The site on this IrrE N-terminal-like domain-containing protein, from a marine sediment metagenome, poses a problem of mixed chemistry. A binder has to cover aromatic and aliphatic side chains on a largely helical surface while accommodating histidines, exposed backbone and neighboring opposite charges. The structures and binding outcomes here are all predictions, with no experimental measurement behind them.

Target: MDSNMGNMTREEVVEFFDAVTADLGVDIALEFTPTAPSIYLTGGQLENQPKILFCTNDLEGYKWQVKERVLHEIAHHYEEGKRCHGPNFYGPYAQLVARYLGKIELSLPGVTLAHQTTPARRDNP

Starting binder, 67 residues: MTELEKIAKKLIEYSKKFPDLENDNLTILIRMVLAFINGNKKLVDKKTFKRIKKIFKEYGLDFPLKQ

Structure prediction before any mutation:
Amino acid sequence: MDSNMGNMTREEVVEFFDAVTADLGVDIALEFTPTAPSIYLTGGQLENQPKILFCTNDLEGYKWQVKERVLHEIAHHYEEGKRCHGPNFYGPYAQLVARYLGKIELSLPGVTLAHQTTPARRDNP
Amino acid sequence: MTELEKIAKKLIEYSKKFPDLENDNLTILIRMVLAFINGNKKLVDKKTFKRIKKIFKEYGLDFPLKQ
Repeated sequence: MDSNMGNMTREEVVEFFDAVTADLGVDIALEFTPTAPSIYLTGGQLENQPKILFCTNDLEGYKWQVKERVLHEIAHHYEEGKRCHGPNFYGPYAQLVARYLGKIELSLPGVTLAHQTTPARRDNP
Repeated sequence: MTELEKIAKKLIEYSKKFPDLENDNLTILIRMVLAFINGNKKLVDKKTFKRIKKIFKEYGLDFPLKQ
């Protein structure tokens, strides 16, 4: 279905997320939650891996909106320990948006990487 | 280079030149640009559009969107 009117599924979000994080070489977990808003968590001082809690309400809307939300949360990874919309957020955010929503539509082959720690779906070889 | 890529590069240049330019406003502008490019202009709040446009005007910067 080529329409922009359809919602992204959780599986499509996982595929997009996996493609982007693999391309960036970052190790971020993805989990889904019914609780708004979607949020990036550094995992604190004792945690091993940063995590994105993706609010399932953010799956509603156009596919570009859902992809933008994913990239927004990933951009927080580059803020060097602060989770705000300050100077260190915008640069990475704008670059991610331009790279993944502006240059070429990502082809999402469903590749699962060794960095993925969430059991959102089965790993593929 | 796509239109979004051209706009994003320009906005990154602006953010470096004008460190007092609020990054939340630039993020909001990027989302408005995405809505325009995808044919979803009605998603853009008119008050927000006017506010961001006024800020760009105050800085003497090109605003990439039309009504």

The minibinder lays its helix 1 along the target's Y90, A94 and A98, while its helix 2 runs from the target's H85 to W64. Every change is in the binder. Each mutant is built on the baseline, the best design so far, and its changes are carried forward only if it becomes the new baseline.

The predicted affinity of S15L+R31H+A35L comes out far behind the baseline. Originally S15 lies against target Y90, A35 against W64, and R31 forms a salt bridge with E68. Histidine is shorter and mostly neutral, so a lost bridge is one possible cause, but the mutant has no reliable pose and the changes cannot be separated.

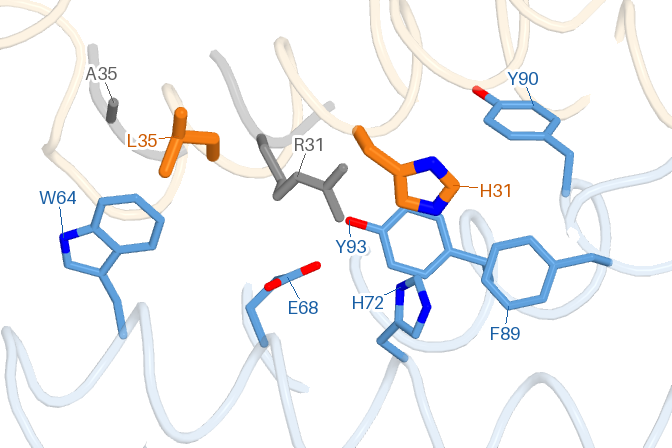
R31H and A35L laid onto the baseline pose near target W64 and E68, with old side chains gray, new ones orange and target residues blue. The close-ups each come from a single predicted structure, whose polar contacts are dashed; a bond that most other predictions lack is treated as absent in the text.

In simulations, T27I+I30L+L43A binds far more favorably and becomes the baseline. In helix 2, T27 met only target Y93, whereas I27 reaches H85, F89 and Y90 as well; trading a hydroxyl for more hydrocarbon plausibly suits these rings. L30 keeps target Y93 and V97 and exchanges Y90 for A94. In the loop, A43 gives up most of the leucine's contact with target Y62 and W64. Binder I12 also gains contact with target Y90 and G91. No single change can take the credit from this mutant alone.

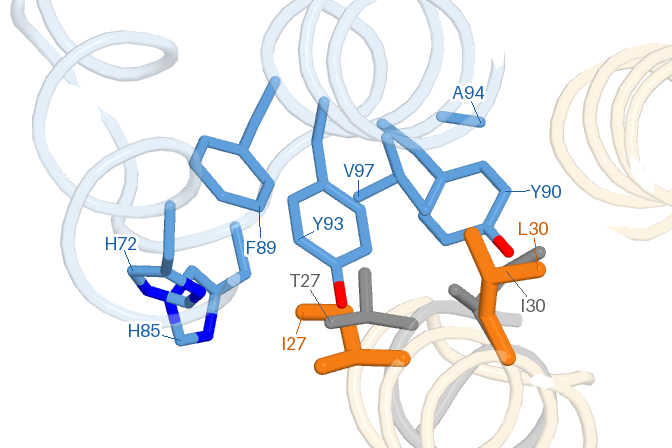
T27I and I30L among target H85, F89, Y90, Y93, A94 and V97.

For L4R, the predicted effect on binding is strongly unfavorable. L4, early in helix 1, rests against target V97, A98, L101 and G102. Arginine gives no dependable pose, probably because this nonpolar patch offers nothing to compensate its charge.

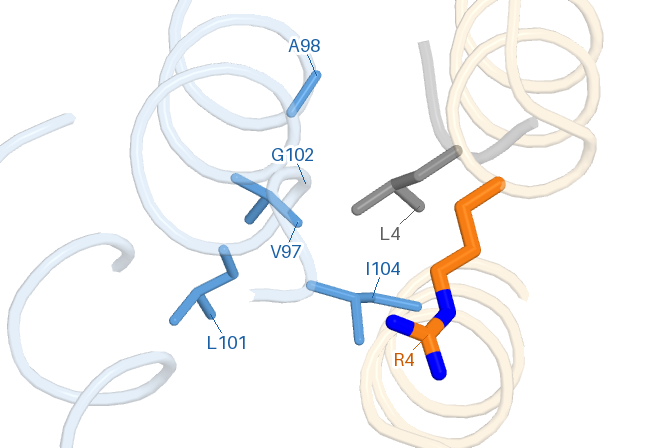
L4R laid onto the baseline pose beside target V97, A98, L101 and G102.

As a result of L11Y+I12A+K42F, much of the predicted affinity is lost. Y11 still meets target Y90, but A12 no longer holds the contacts isoleucine made with Y90, G91 and A94. Loop position 42 makes no lasting contact either way, and binder N40 loses its hydrogen bond to target W64. Shortening I12 is a reasonable suspect, though it is not isolated.

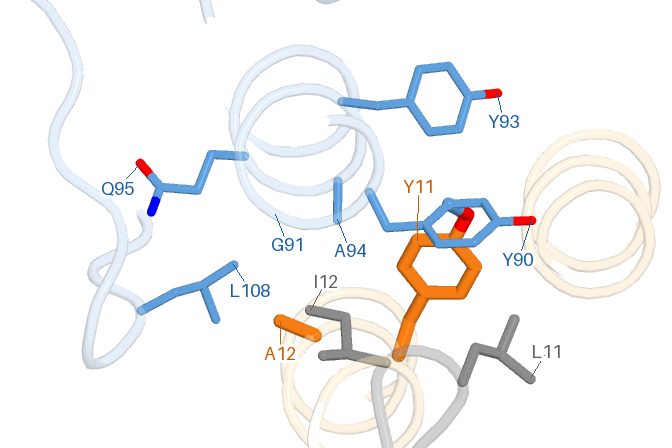
I12A and L11Y near target Y90, G91 and A94.

With I37R, engagement with the target likely intensifies, and this mutant becomes the baseline. I37, late in helix 2, lay against target I104, while arginine only grazes G102. The contacts do not explain the gain.

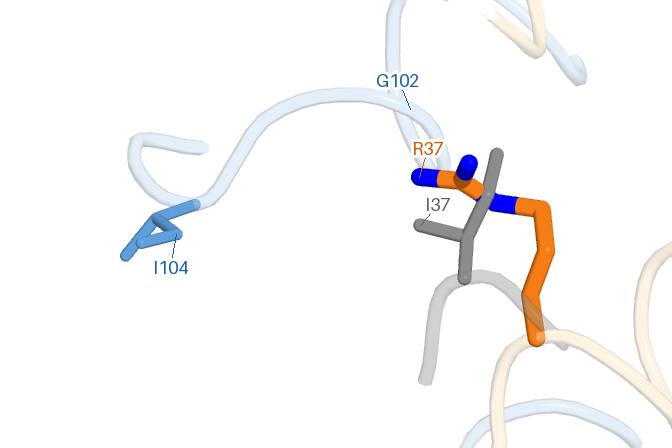
I37R beside target G102 and I104.

With N23Q+L26I+L34Y applied, binding is presumably much reduced, and no convincing pose emerges. All three sit in helix 2. N23 hydrogen-bonds to the backbone of target H85 and G86, L26 lies against Y90, and L34 nestles among W64, E68, V97 and L101. A longer amide could misplace those bonds, or tyrosine could crowd the niche at 34.

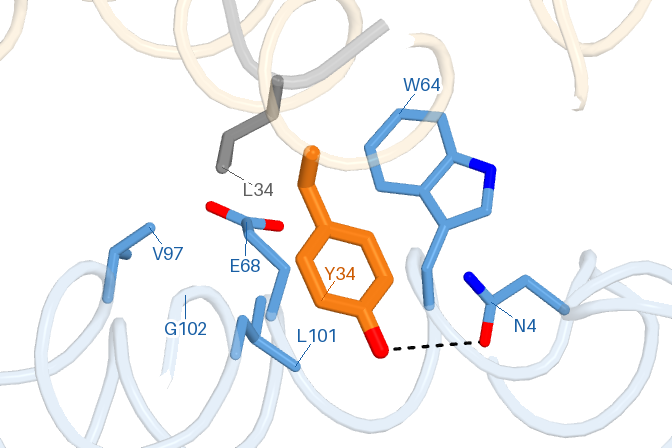
L34Y among target W64, E68, V97 and L101.

The computed affinity of L4W falls far behind the baseline. Leucine's contacts with target V97, A98 and G102 give way to an uncertain pose. Tryptophan is hydrophobic too, so its bulk and shape are the likelier problem.

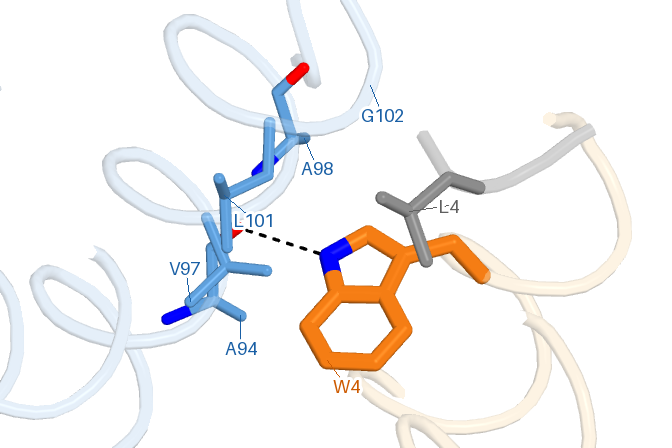
L4W near target V97, A98, L101 and G102.

In the modelled complex, L30I binds far less favorably. The restored isoleucine touches the same target residues, Y93, A94 and V97, but the pose shifts and the backbone of binder L26 loses its hydrogen bond to target Y90. Branching at the beta carbon probably alters how helix 2 seats. This single reversion supports leucine's own contribution in the present baseline.

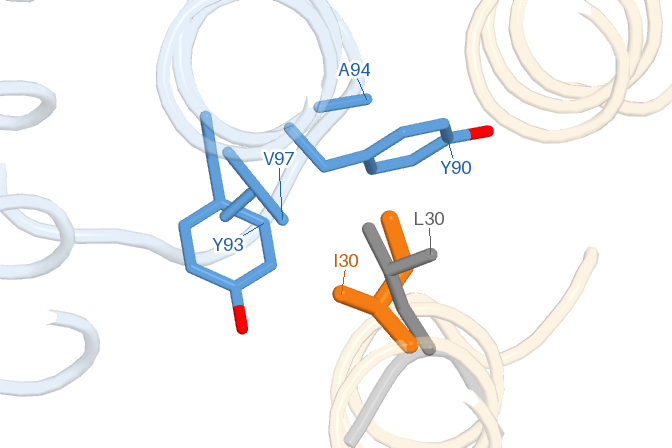
L30I against target Y90, Y93, A94 and V97.

The computed effect of L26F is unfavorable. Phenylalanine keeps both the side-chain contact and the backbone hydrogen bond with target Y90, but binder S15 loses touch with that tyrosine. The larger ring may disturb how the two helices share it.

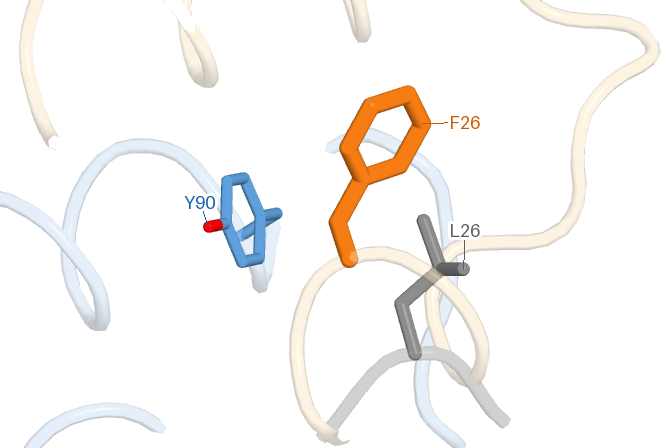
L26F beside target Y90.

L4F costs some predicted affinity. The ring meets target V97, A98 and G102 as leucine did, but farther along helix 1, E5 parts from target A98 and A8 from target A94. The extra bulk seems to prop the helix away.

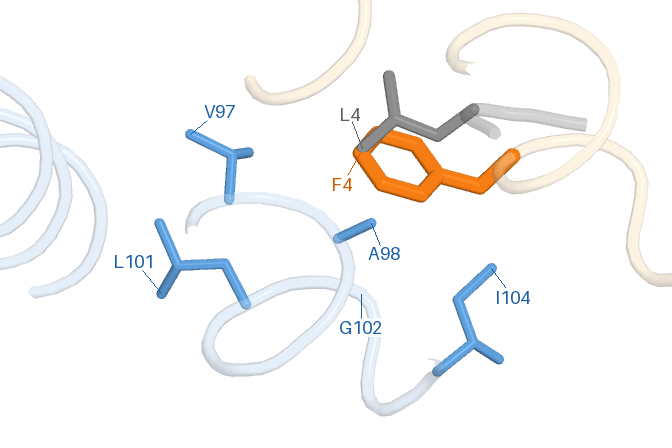
L4F against target V97, A98 and G102.

Engagement of I12E+N23S+N40T with the target likely fades sharply, leaving no trustworthy pose. Glutamate puts a charge where I12 covered target Y90, G91 and A94. Serine and threonine may be too short to reproduce the hydrogen bonds from N23 to the target backbone and from N40 to target W64. Any of these could contribute.

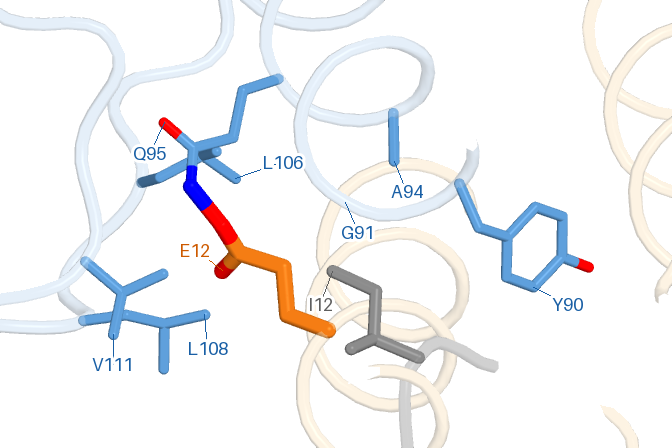
I12E near target Y90, G91, A94 and Q95.

With L4S+S15Y+N38I in place, binding is presumably greatly weakened, and the pose is unresolved. Serine removes most of the hydrocarbon facing target V97 and A98, tyrosine adds bulk beside Y90, and isoleucine replaces the amide next to W64. Their separate effects are unknown.

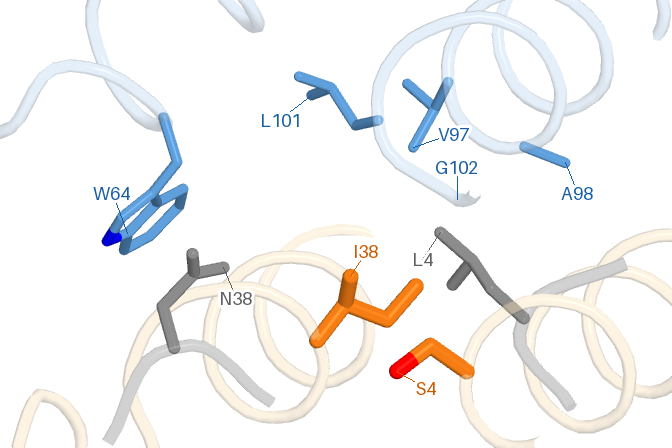
L4S and N38I laid onto the baseline pose near target W64, V97 and A98.

In predicted affinity, L11I+S15A+L30V comes out far behind. I11 and A15 retain target Y90, and A15 adds P87, but V30 loses A94. The pose shifts, and the hydrogen bonds from binder N23 to target G86 and from binder L26 to target Y90 disappear. The resemblance to L30I suggests that beta branching at 30 again plays a part.

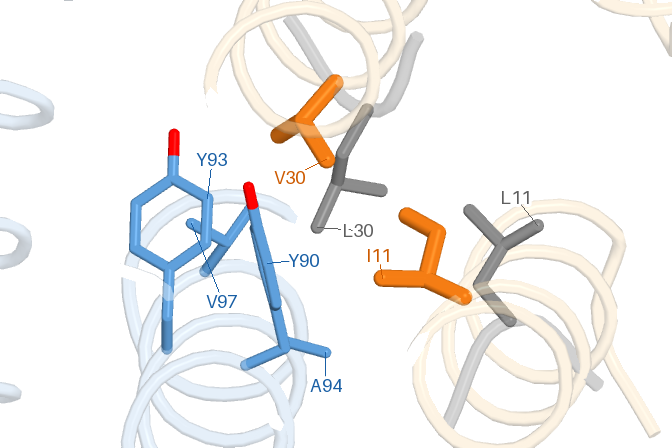
L30V and L11I near target Y90, Y93, A94 and V97.

In simulations, L4Y+R31E+A35V binds far less favorably and finds no credible pose. In the baseline, R31 pairs with target E68 and hydrogen-bonds to H72. Glutamate would face E68 with a like charge, even though target R69 is nearby. Added bulk at 4, against target V97, and at 35, against W64, may compound this.

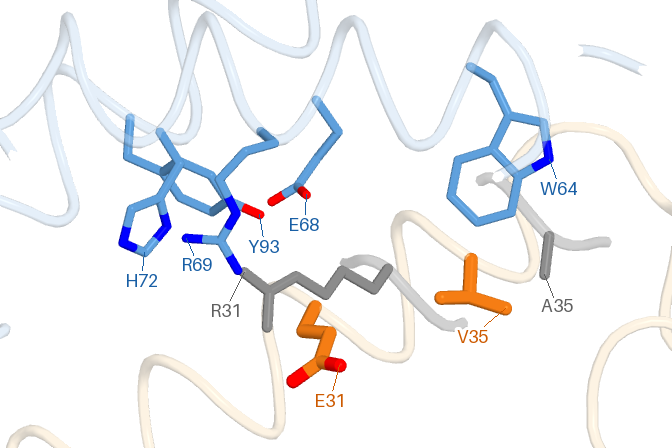
R31E and A35V laid onto the baseline pose near target W64, E68, R69 and H72.

The prediction for L30Y+R31M+L34A is strongly unfavorable, with no settled pose. Tyrosine enlarges the side chain facing target Y93, A94 and V97, methionine cannot form the salt bridge to E68, and alanine is unlikely to span W64 to L101. The whole middle of helix 2 is altered, so the cause cannot be assigned.

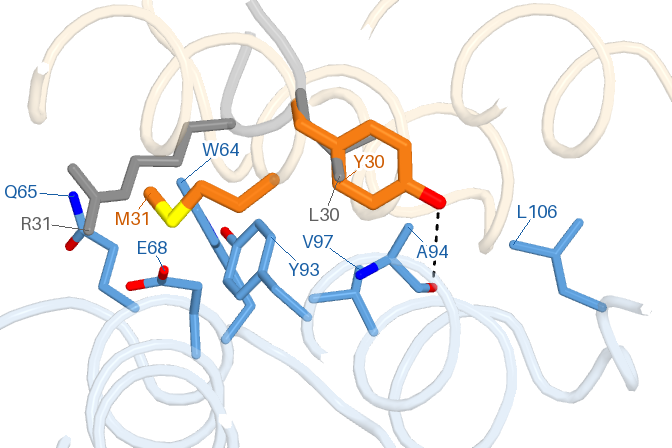
R31M and L30Y near target W64, E68, Y93 and V97.

As a result of R31H alone, a great deal of predicted affinity is lost, and the pose becomes uncertain. Arginine's reach and charge, which link it to target E68 and H72, appear to outweigh any repulsion from R69. That reading also fits the mutants carrying glutamate or methionine here.

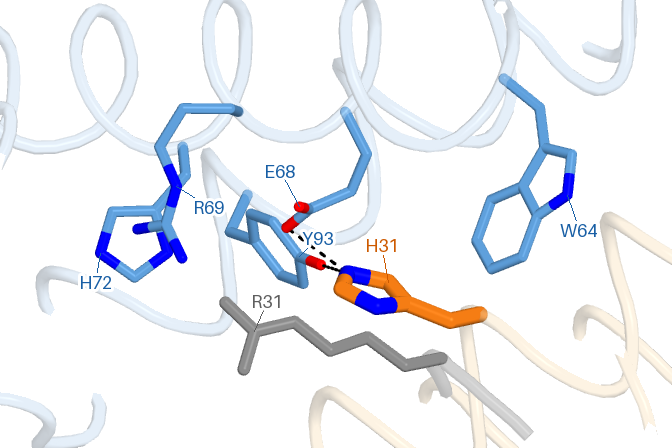
R31H near target E68, R69 and H72.

For L4F+N23A+N38Q, engagement likely fades a great deal. F4 additionally reaches target I104 and Q38 stays against W64, but A23 cannot make asparagine's hydrogen bonds to the backbone of H85 and G86. Binder A8, L26 and L34 also lose interactions, although D24 gains nonpolar contact with target H85. The drop exceeds that of L4F alone, implicating at least one accompanying change.

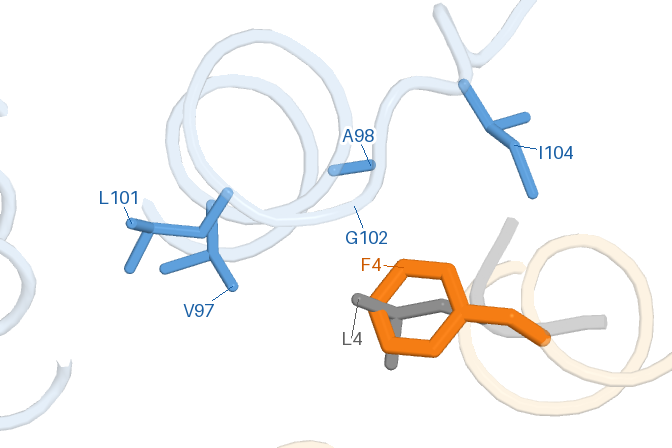
L4F beside target V97, A98, G102 and I104.

With D24R applied, binding is presumably reduced. D24, near the start of helix 2, hydrogen-bonds to target H85, whereas arginine finds no stable partner. A short carboxylate seems the better match for that histidine.

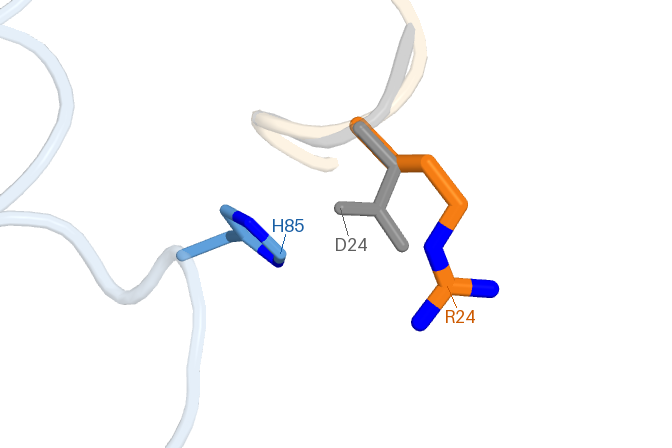
D24R beside target H85.

The best design overall carries T27I+I30L+L43A and I37R. It has a confidently modelled interface and is predicted to bind far better than the starting binder.

Final binder: MTELEKIAKKLIEYSKKFPDLENDNLIILLRMVLAFRNGNKKAVDKKTFKRIKKIFKEYGLDFPLKQ

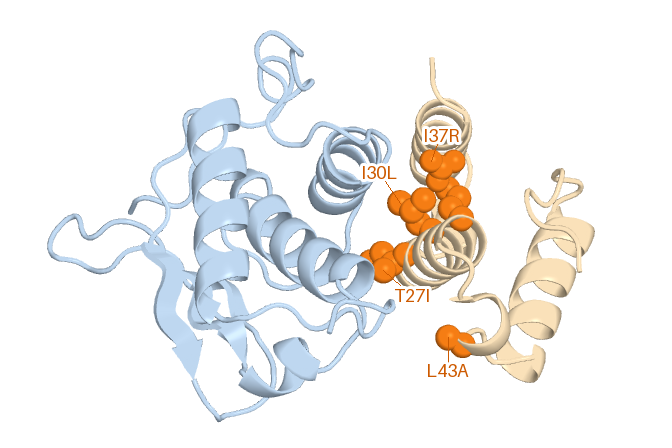
The whole final complex, with the target pale blue, the binder pale orange and side chains that differ from the start as orange spheres.

For this target, the predictions favor a closely fitted aliphatic face held by a few polar contacts. The clearest preferences are leucine at binder position 4, against target V97 and A98; leucine at 30, against Y93, A94 and V97; and arginine at 31, reaching E68 and H72. Leucine is also preferred to phenylalanine at 26, beside target Y90, and aspartate to arginine at 24, beside H85. Arginine at 37 is favored over isoleucine for reasons the contacts leave open.

Other positions were changed only in combination, so the case for them is less direct. Binder I12 and I27 cover the surface around target Y90, and binder L34 spans target W64 to L101. The asparagines at 23 and 40 supply hydrogen bonds at either end of the site. The predictions argue against charge or aromatic bulk at 4, beta branching at 30 and giving up the salt bridge at 31. Even a hydrophobic replacement that touches the same target residues can lower predicted affinity, apparently by changing how the helices sit.